A minibinder against a GIY-YIG domain-containing protein

A phenylalanine in a loop is the only aromatic residue at this site on the target, a GIY-YIG domain-containing protein. The rest of the surface mixes aliphatic side chains with asparagines and basic residues. Every structure and every effect on binding described here was computed, and none was measured.

Target sequence: MNWVVYMLKCNDSSIYTGISNNLNRRLVTHVNGNGSKYVRARLPFKLIYTEERLSRSKAIKREIEIKKLDKKNKELLVKSYNKKRSHNEYF

Starting sequence of the 86-residue minibinder: MSIEELFAETDKVLQEIENLMEKHGLKDKAADMAYNYLVTQTELFKKGYYGNGGYSKNEGEDKDTGTWLLNIARELKKMVKEKIKQ

A model of the two together, with the target as the first chain:
Amino acid sequence: MNWVVYMLKCNDSSIYTGISNNLNRRLVTHVNGNGSKYVRARLPFKLIYTEERLSRSKAIKREIEIKKLDKKNKELLVKSYNKKRSHNEYF
Amino acid sequence: MSIEELFAETDKVLQEIENLMEKHGLKDKAADMAYNYLVTQTELFKKGYYGNGGYSKNEGEDKDTGTWLLNIARELKKMVKEKIKQ
């Protein structure tokens, strides 16, 4: 089962990074008040980034890498992701 | 799916959730919070899209937004059904 590294843009413009093997359920948990205290205090959010990994360990490694990035570099990563998504619809 | 089709399907799923909760008398704060979030965010997204004449500056990003809203609406429906069975 694939793991996903994801980023949320929170209401205060901060970026939350997490991993999940069931992103849809995790997102419901974030919006229903049972998720991360960080995200709960900063609703609403927008899902701005996903990246699949073939294993939990690879997702954890990638999550650690992303969390070390400052906000500017996280935003550059999101911009790259959006560019790929736009082109993929026409290829 | 087109952006308009994503809106229609999400509305359908949200209506099904509301009907399930009403029919079964489900009183669940977490389900209500998630439902209200999805209704609000979907309405805001539609308002931005139709208020701009049905134009998307980044169609891939807008389809991604519509898709994740639909997908979590479907997951909420599944979770509501499980709560009803309990």

The binder's second helix lay against target Val31, Asn32, Pro44 and the backbone of that phenylalanine, Phe45. Its third helix crossed the target helix bearing Asn24 to Val28, met Phe45 to Leu47 and reached Arg85. Each variant was made from the working design, meaning the best so far, which at first was the starting sequence.

The first variant, Asn71→Thr, replaced a residue on the binder's third helix that only grazed target Asn24. The prediction was that binding should weaken. The variant could not be placed reliably on the target, and so faint an original contact does not explain the loss.

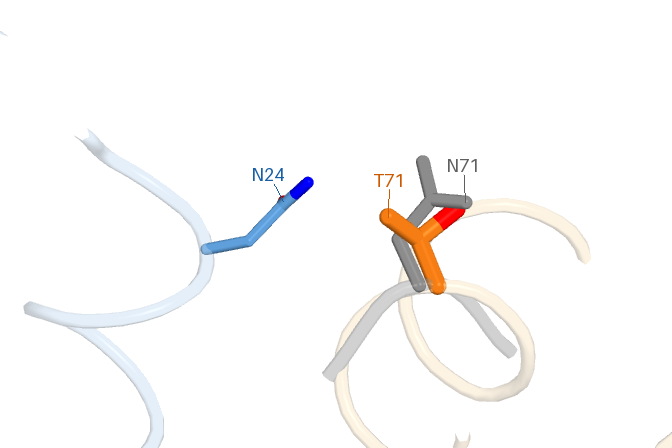
Binder Asn71→Thr beside target Asn24, with the old side chain gray, the new one orange and the target blue. Throughout, dashed lines are the polar contacts of just the one model drawn; the discussion ignores those that don't recur across predictions.

On the second helix, Met33→Phe altered a side chain resting on target Asn32. With this change in the working design, predicted binding declined. No dependable pose emerged, but a rigid ring may fit this polar loop less easily than a flexible chain.

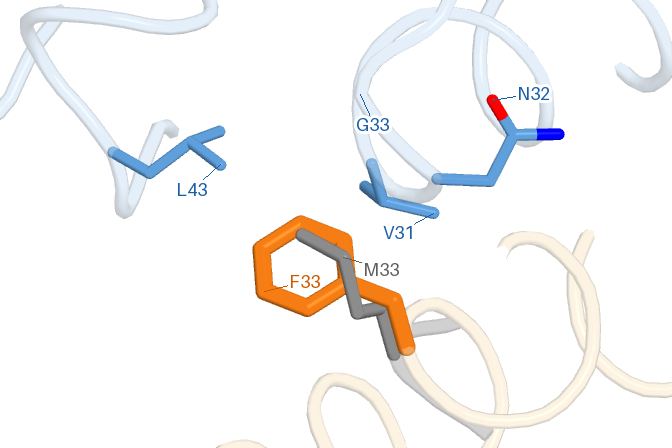
Binder Met33→Phe with target Val31, Asn32, Gly33 and Leu43.

Asn71→Met and Glu75→Lys came together. While the asparagine just brushed target Asn24, the glutamate lay against Asn24, Arg25 and Val28 and formed a salt bridge with Arg25. The computed consequence was weaker binding, with no trustworthy placement. A lysine facing an arginine would plausibly turn attraction into repulsion, although the two changes cannot be separated here.

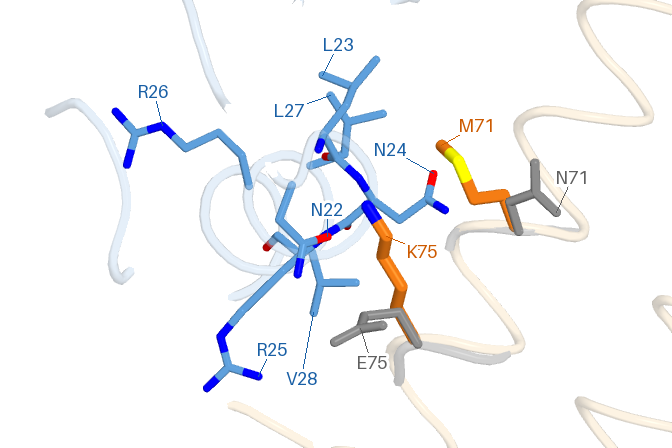
Binder Glu75→Lys and Asn71→Met, laid onto the earlier design's pose, with target residues Asn22 through Val28.

Another pair combined Ala34→Leu, at a residue touching target Asn32, with Glu75→His, at the partner of target Arg25. Contact with the target was expected to weaken, and the geometry was left uncertain. Leucine may have crowded the loop, histidine may have been a poor substitute for a negative charge, or both.

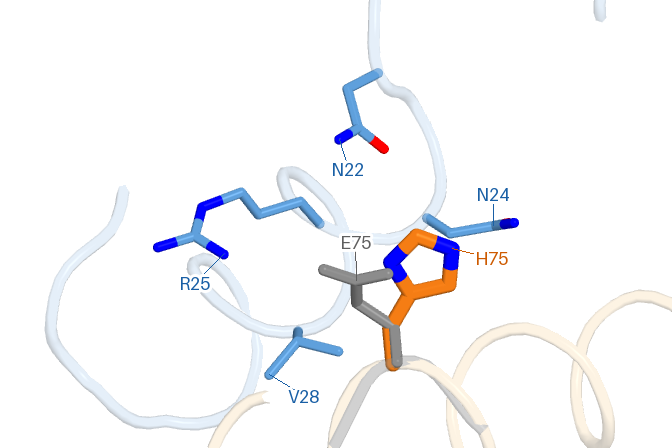
Binder Glu75→His, laid onto the earlier design's pose, with target Asn22, Asn24, Arg25 and Val28.

Glu75→Leu changed the same salt-bridging residue on its own. Modelled binding fell, again without a reliable pose. Leucine could in principle cover target Val28 but cannot pair with Arg25. All three variants lacking this glutamate had fared worse, which suggests that its charge mattered.

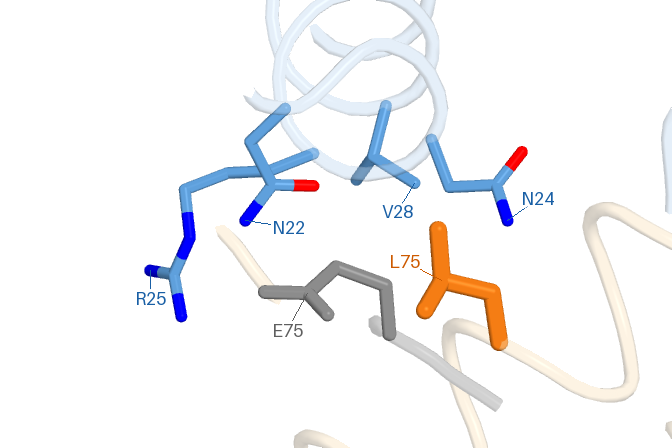
Binder Glu75→Leu with target Asn22, Asn24, Arg25 and Val28.

Tyr37→Trp enlarged a second-helix residue that sat against target Val31 and Pro44 and hydrogen-bonded to the backbone of Phe45. The predicted result was weakened binding. There was no clear pose to inspect, but tryptophan is bulkier and lacks the hydroxyl, so it probably could not reproduce the tyrosine's fit.

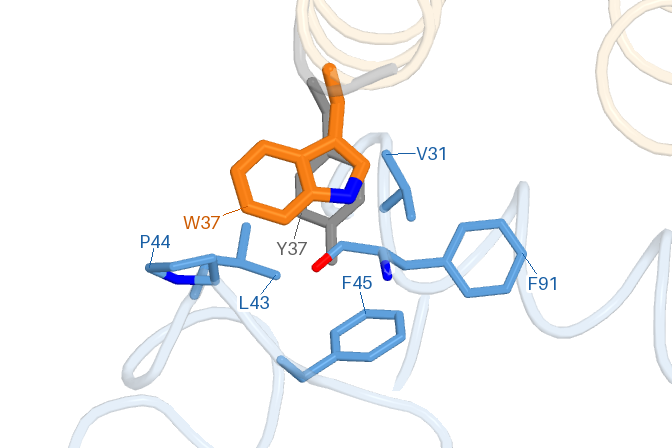
Binder Tyr37→Trp with target Val31, Leu43, Pro44, Phe45 and Phe91.

Tyr37→Gln offered those same target residues a smaller, polar side chain. Binding was predicted to weaken, and the placement was unresolved. Glutamine can make hydrogen bonds but has neither the ring nor the reach, so this position seemed to prefer tyrosine's combination of a flat face and a polar tip.

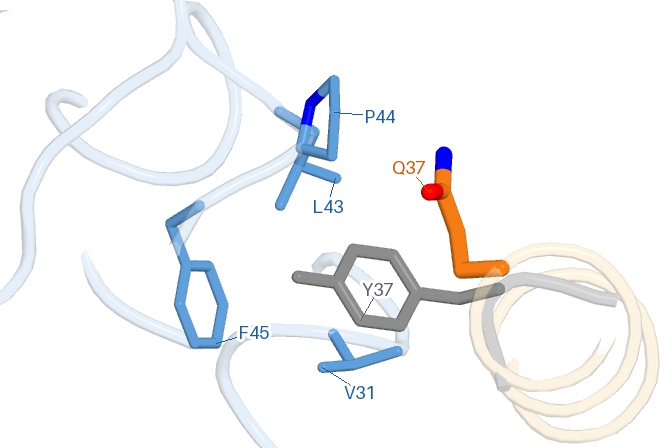
Binder Tyr37→Gln with target Val31, Leu43, Pro44 and Phe45.

Ala30→Thr, at a second-helix contact with target Asn32, was paired with Lys63→Ile, at a third-helix residue with no lasting target contact. Computed binding declined, and no convincing complex formed. Both new residues are beta-branched and could have strained their helices, but neither can be blamed individually. The starting sequence remained the working design.

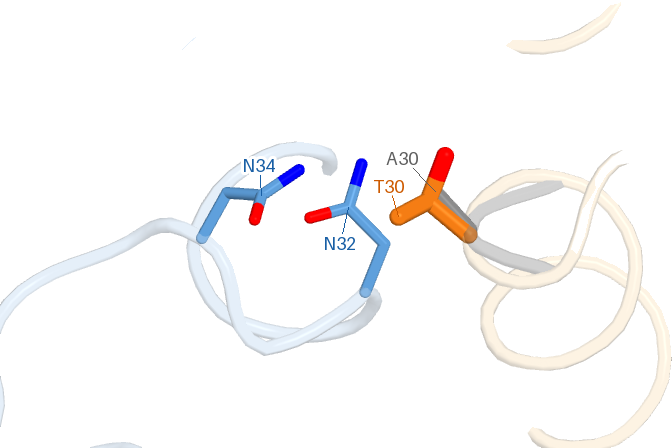
Binder Ala30→Thr with target Asn32 and Asn34.

Trp68→Met replaced a large third-helix ring that lay across target Phe45, Lys46 and Leu47. The consequence was stronger predicted binding, and the change was carried forward. Methionine kept all three contacts, while binder Tyr37 gained one with target Leu43. A slimmer, flexible side chain may have let the helices settle more snugly.

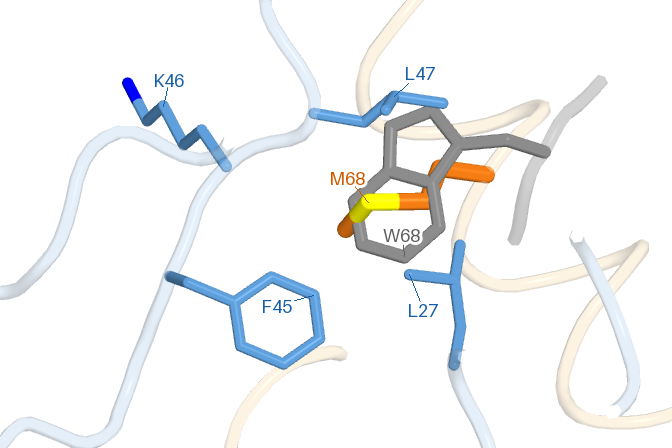
Binder Trp68→Met with target Leu27, Phe45, Lys46 and Leu47.

Gly60→Met added a side chain early in the third helix, where glycine had made no consistent contact. By the prediction, binding should strengthen greatly, and this became the working design. Met60 reached target Asn82, Arg85 and Ser86, on a helix near the end of the chain. Covering that extra surface probably helped, and replacing glycine may also have steadied the binder's own helix.

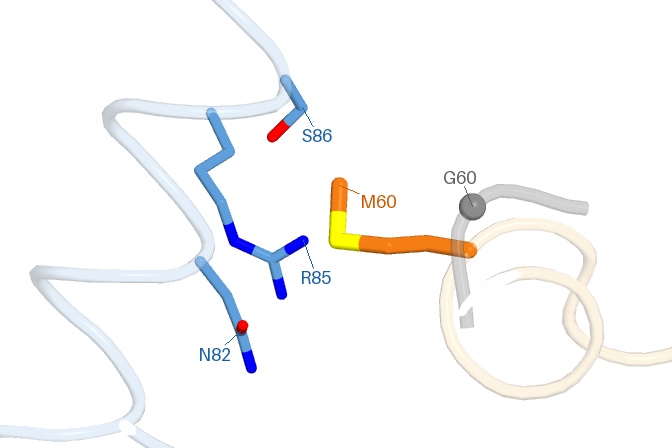
Binder Gly60→Met with target Asn82, Arg85 and Ser86.

Glu18→Lys and Ile72→Met were introduced together. Glu18, on the first helix, had no regular contact with the target, whereas Ile72, on the third, now touched target Leu27 and Val28. Predicted binding improved, and both changes were kept. Met72 held those contacts and added Val31, and binder Met68 gained target Leu27, while Lys18 stayed out of the interface. Fuller coverage of this hydrophobic patch is a plausible reason, though neither change was tested alone.

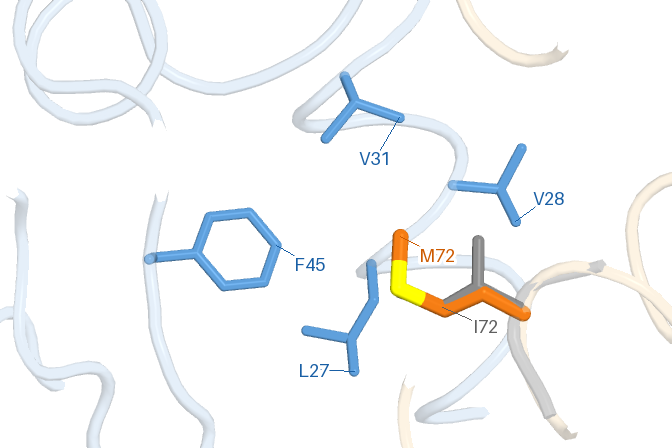
Binder Ile72→Met with target Leu27, Val28, Val31 and Phe45.

Ala30→Ser and Met33→Arg altered two residues lying against target Asn32, with the methionine by now also touching Gly33. The computed outcome was roughly preserved binding, so the working design stayed as it was. Serine kept its contact and hydrogen-bonded to the Asn32 backbone and to target Asn34, while arginine touched only Asn32. Such bonds may do little more than replace bonds to water.

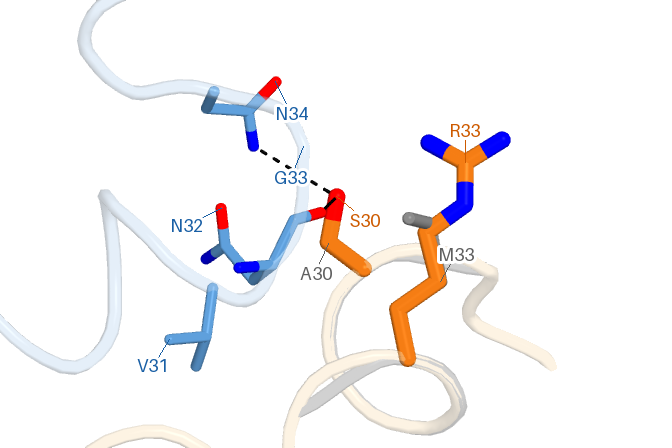
Binder Met33→Arg and Ala30→Ser with target Val31, Asn32, Gly33 and Asn34.

Met60→Phe put a ring where methionine met target Asn82, Arg85 and Ser86. Binding was expected to persist about unchanged, and methionine was retained. Phenylalanine covered Asn82 and Arg85 but not Ser86, and the salt bridge from binder Glu61 to target Lys46 was lost. This spot apparently accepted large nonpolar side chains of either shape.

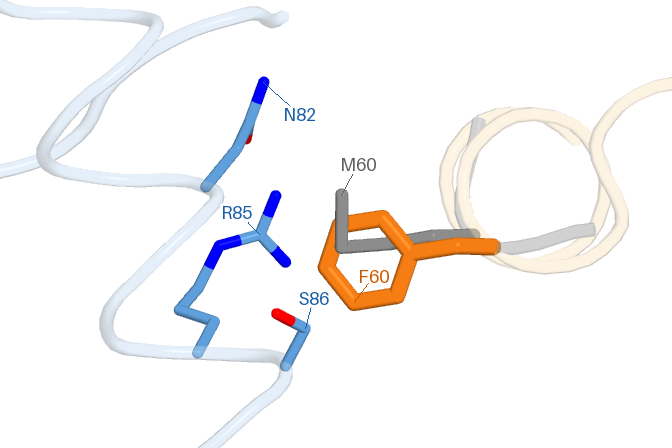
Binder Met60→Phe with target Asn82, Arg85 and Ser86.

Gln41→Ile changed a second-helix residue that leaned on target Pro44. Modelled binding held about steady, and the change was not adopted. Isoleucine also met the proline, but binder Tyr37 lost its hydrogen bond to the backbone of target Phe45. Any benefit from a greasier contact may have been offset by that loss.

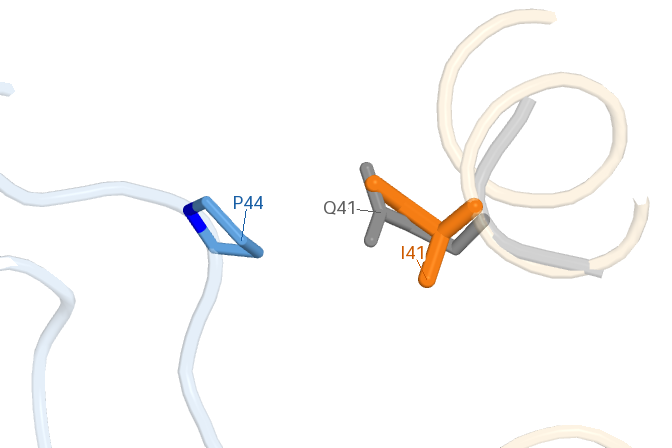
Binder Gln41→Ile with target Pro44.

Met72→Phe replaced the side chain spanning target Leu27, Val28 and Val31. The predicted consequence was much weaker binding. The ring touched the same three residues, yet binder Met33 lost target Gly33, binder Ala34 lost target Asn32, and binder Met68 lost target Leu27. It looked as though the stiff ring propped the surfaces apart at its neighbours' expense.

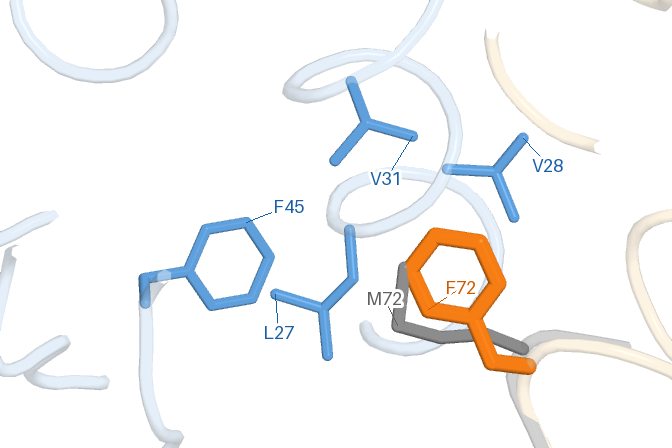
Binder Met72→Phe with target Leu27, Val28, Val31 and Phe45.

Ala34→Arg and Glu61→Val replaced, respectively, a small residue against target Asn32 and the salt-bridge partner of target Lys46. With both applied, binding was expected to weaken sharply, and no credible pose remained. Crowding at position 34 would fit the earlier leucine variant, but removing the charge pair could also have been responsible.

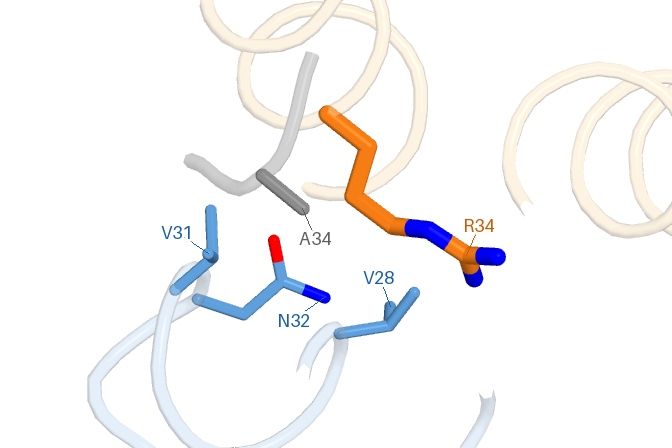
Binder Ala34→Arg with target Val28, Val31 and Asn32.

Met33→Arg was also made alone, at the contact with target Asn32 and Gly33. Predicted binding stayed about level, and methionine remained in place. Arginine kept only Asn32. Its long, flexible stem can probably stand in for methionine in a way that the phenylalanine ring could not.

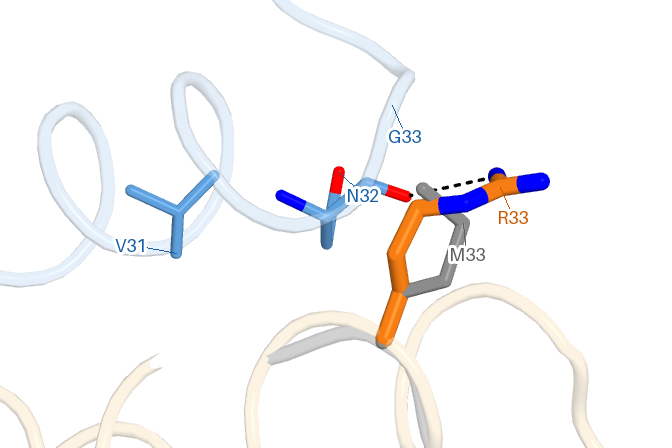
Binder Met33→Arg with target Val31, Asn32 and Gly33.

Ala30→Ser by itself added a hydroxyl to a residue touching target Asn32. The modelled result was essentially preserved binding, and alanine was retained. Serine again lay against Asn32 and hydrogen-bonded to its backbone and to target Asn34, suggesting that these bonds only repaid the cost of shedding water.

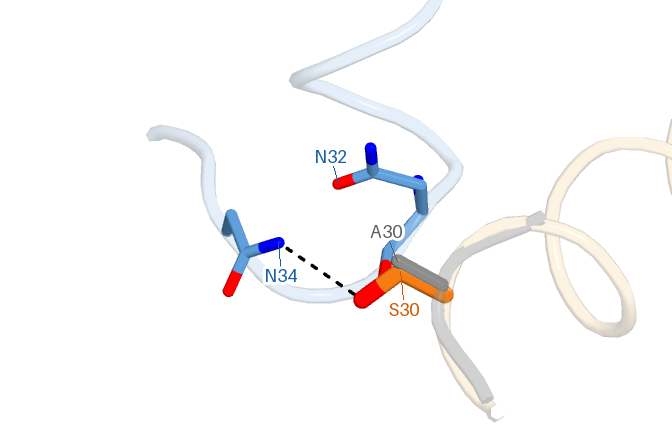
Binder Ala30→Ser with target Asn32 and Asn34.

The best design overall carried Glu18→Lys, Gly60→Met, Trp68→Met and Ile72→Met. It was predicted to bind far better than the starting sequence, with a confidently modelled interface.

Final sequence: MSIEELFAETDKVLQEIKNLMEKHGLKDKAADMAYNYLVTQTELFKKGYYGNGGYSKNEMEDKDTGTMLLNMARELKKMVKEKIKQ

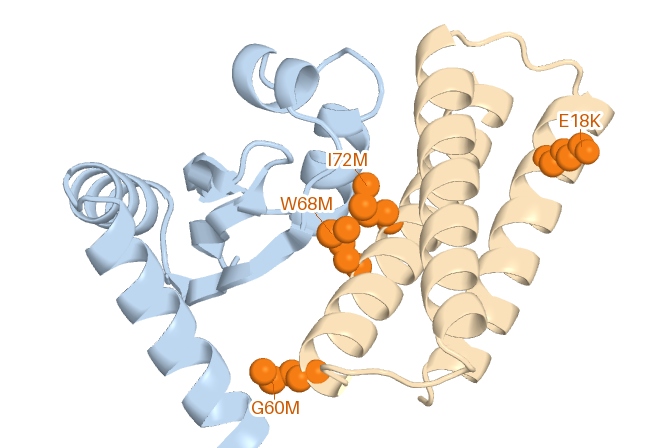
The whole final complex, with the target pale blue, the binder pale orange and the side chains that differ from the start as orange spheres.

For this target, the predictions favor a third helix that presents flexible hydrophobic side chains. Methionine suits binder position 68, against target Leu27 and Phe45 to Leu47, and position 72, against Leu27, Val28 and Val31. At position 60, either methionine or phenylalanine can reach target Asn82 and Arg85. Acidic residues flank the central patch, with binder Glu75 and Glu82 pairing with target Arg25, Glu61 with target Lys46, and Asp64 with target Arg85, although of these only Glu75 was tested alone.

On the second helix, the predictions favor tyrosine at 37 for its packing and its bond to the backbone of target Phe45. Facing target Asn32, they favor alanine or serine at 30, a flexible chain at 33 and probably a small residue at 34, while position 41 accepts glutamine or isoleucine. They argue against phenylalanine at 33 or 72, tryptophan at 37 or 68, glutamine at 37, glycine at 60, threonine at 71 and giving up the negative charge at 75.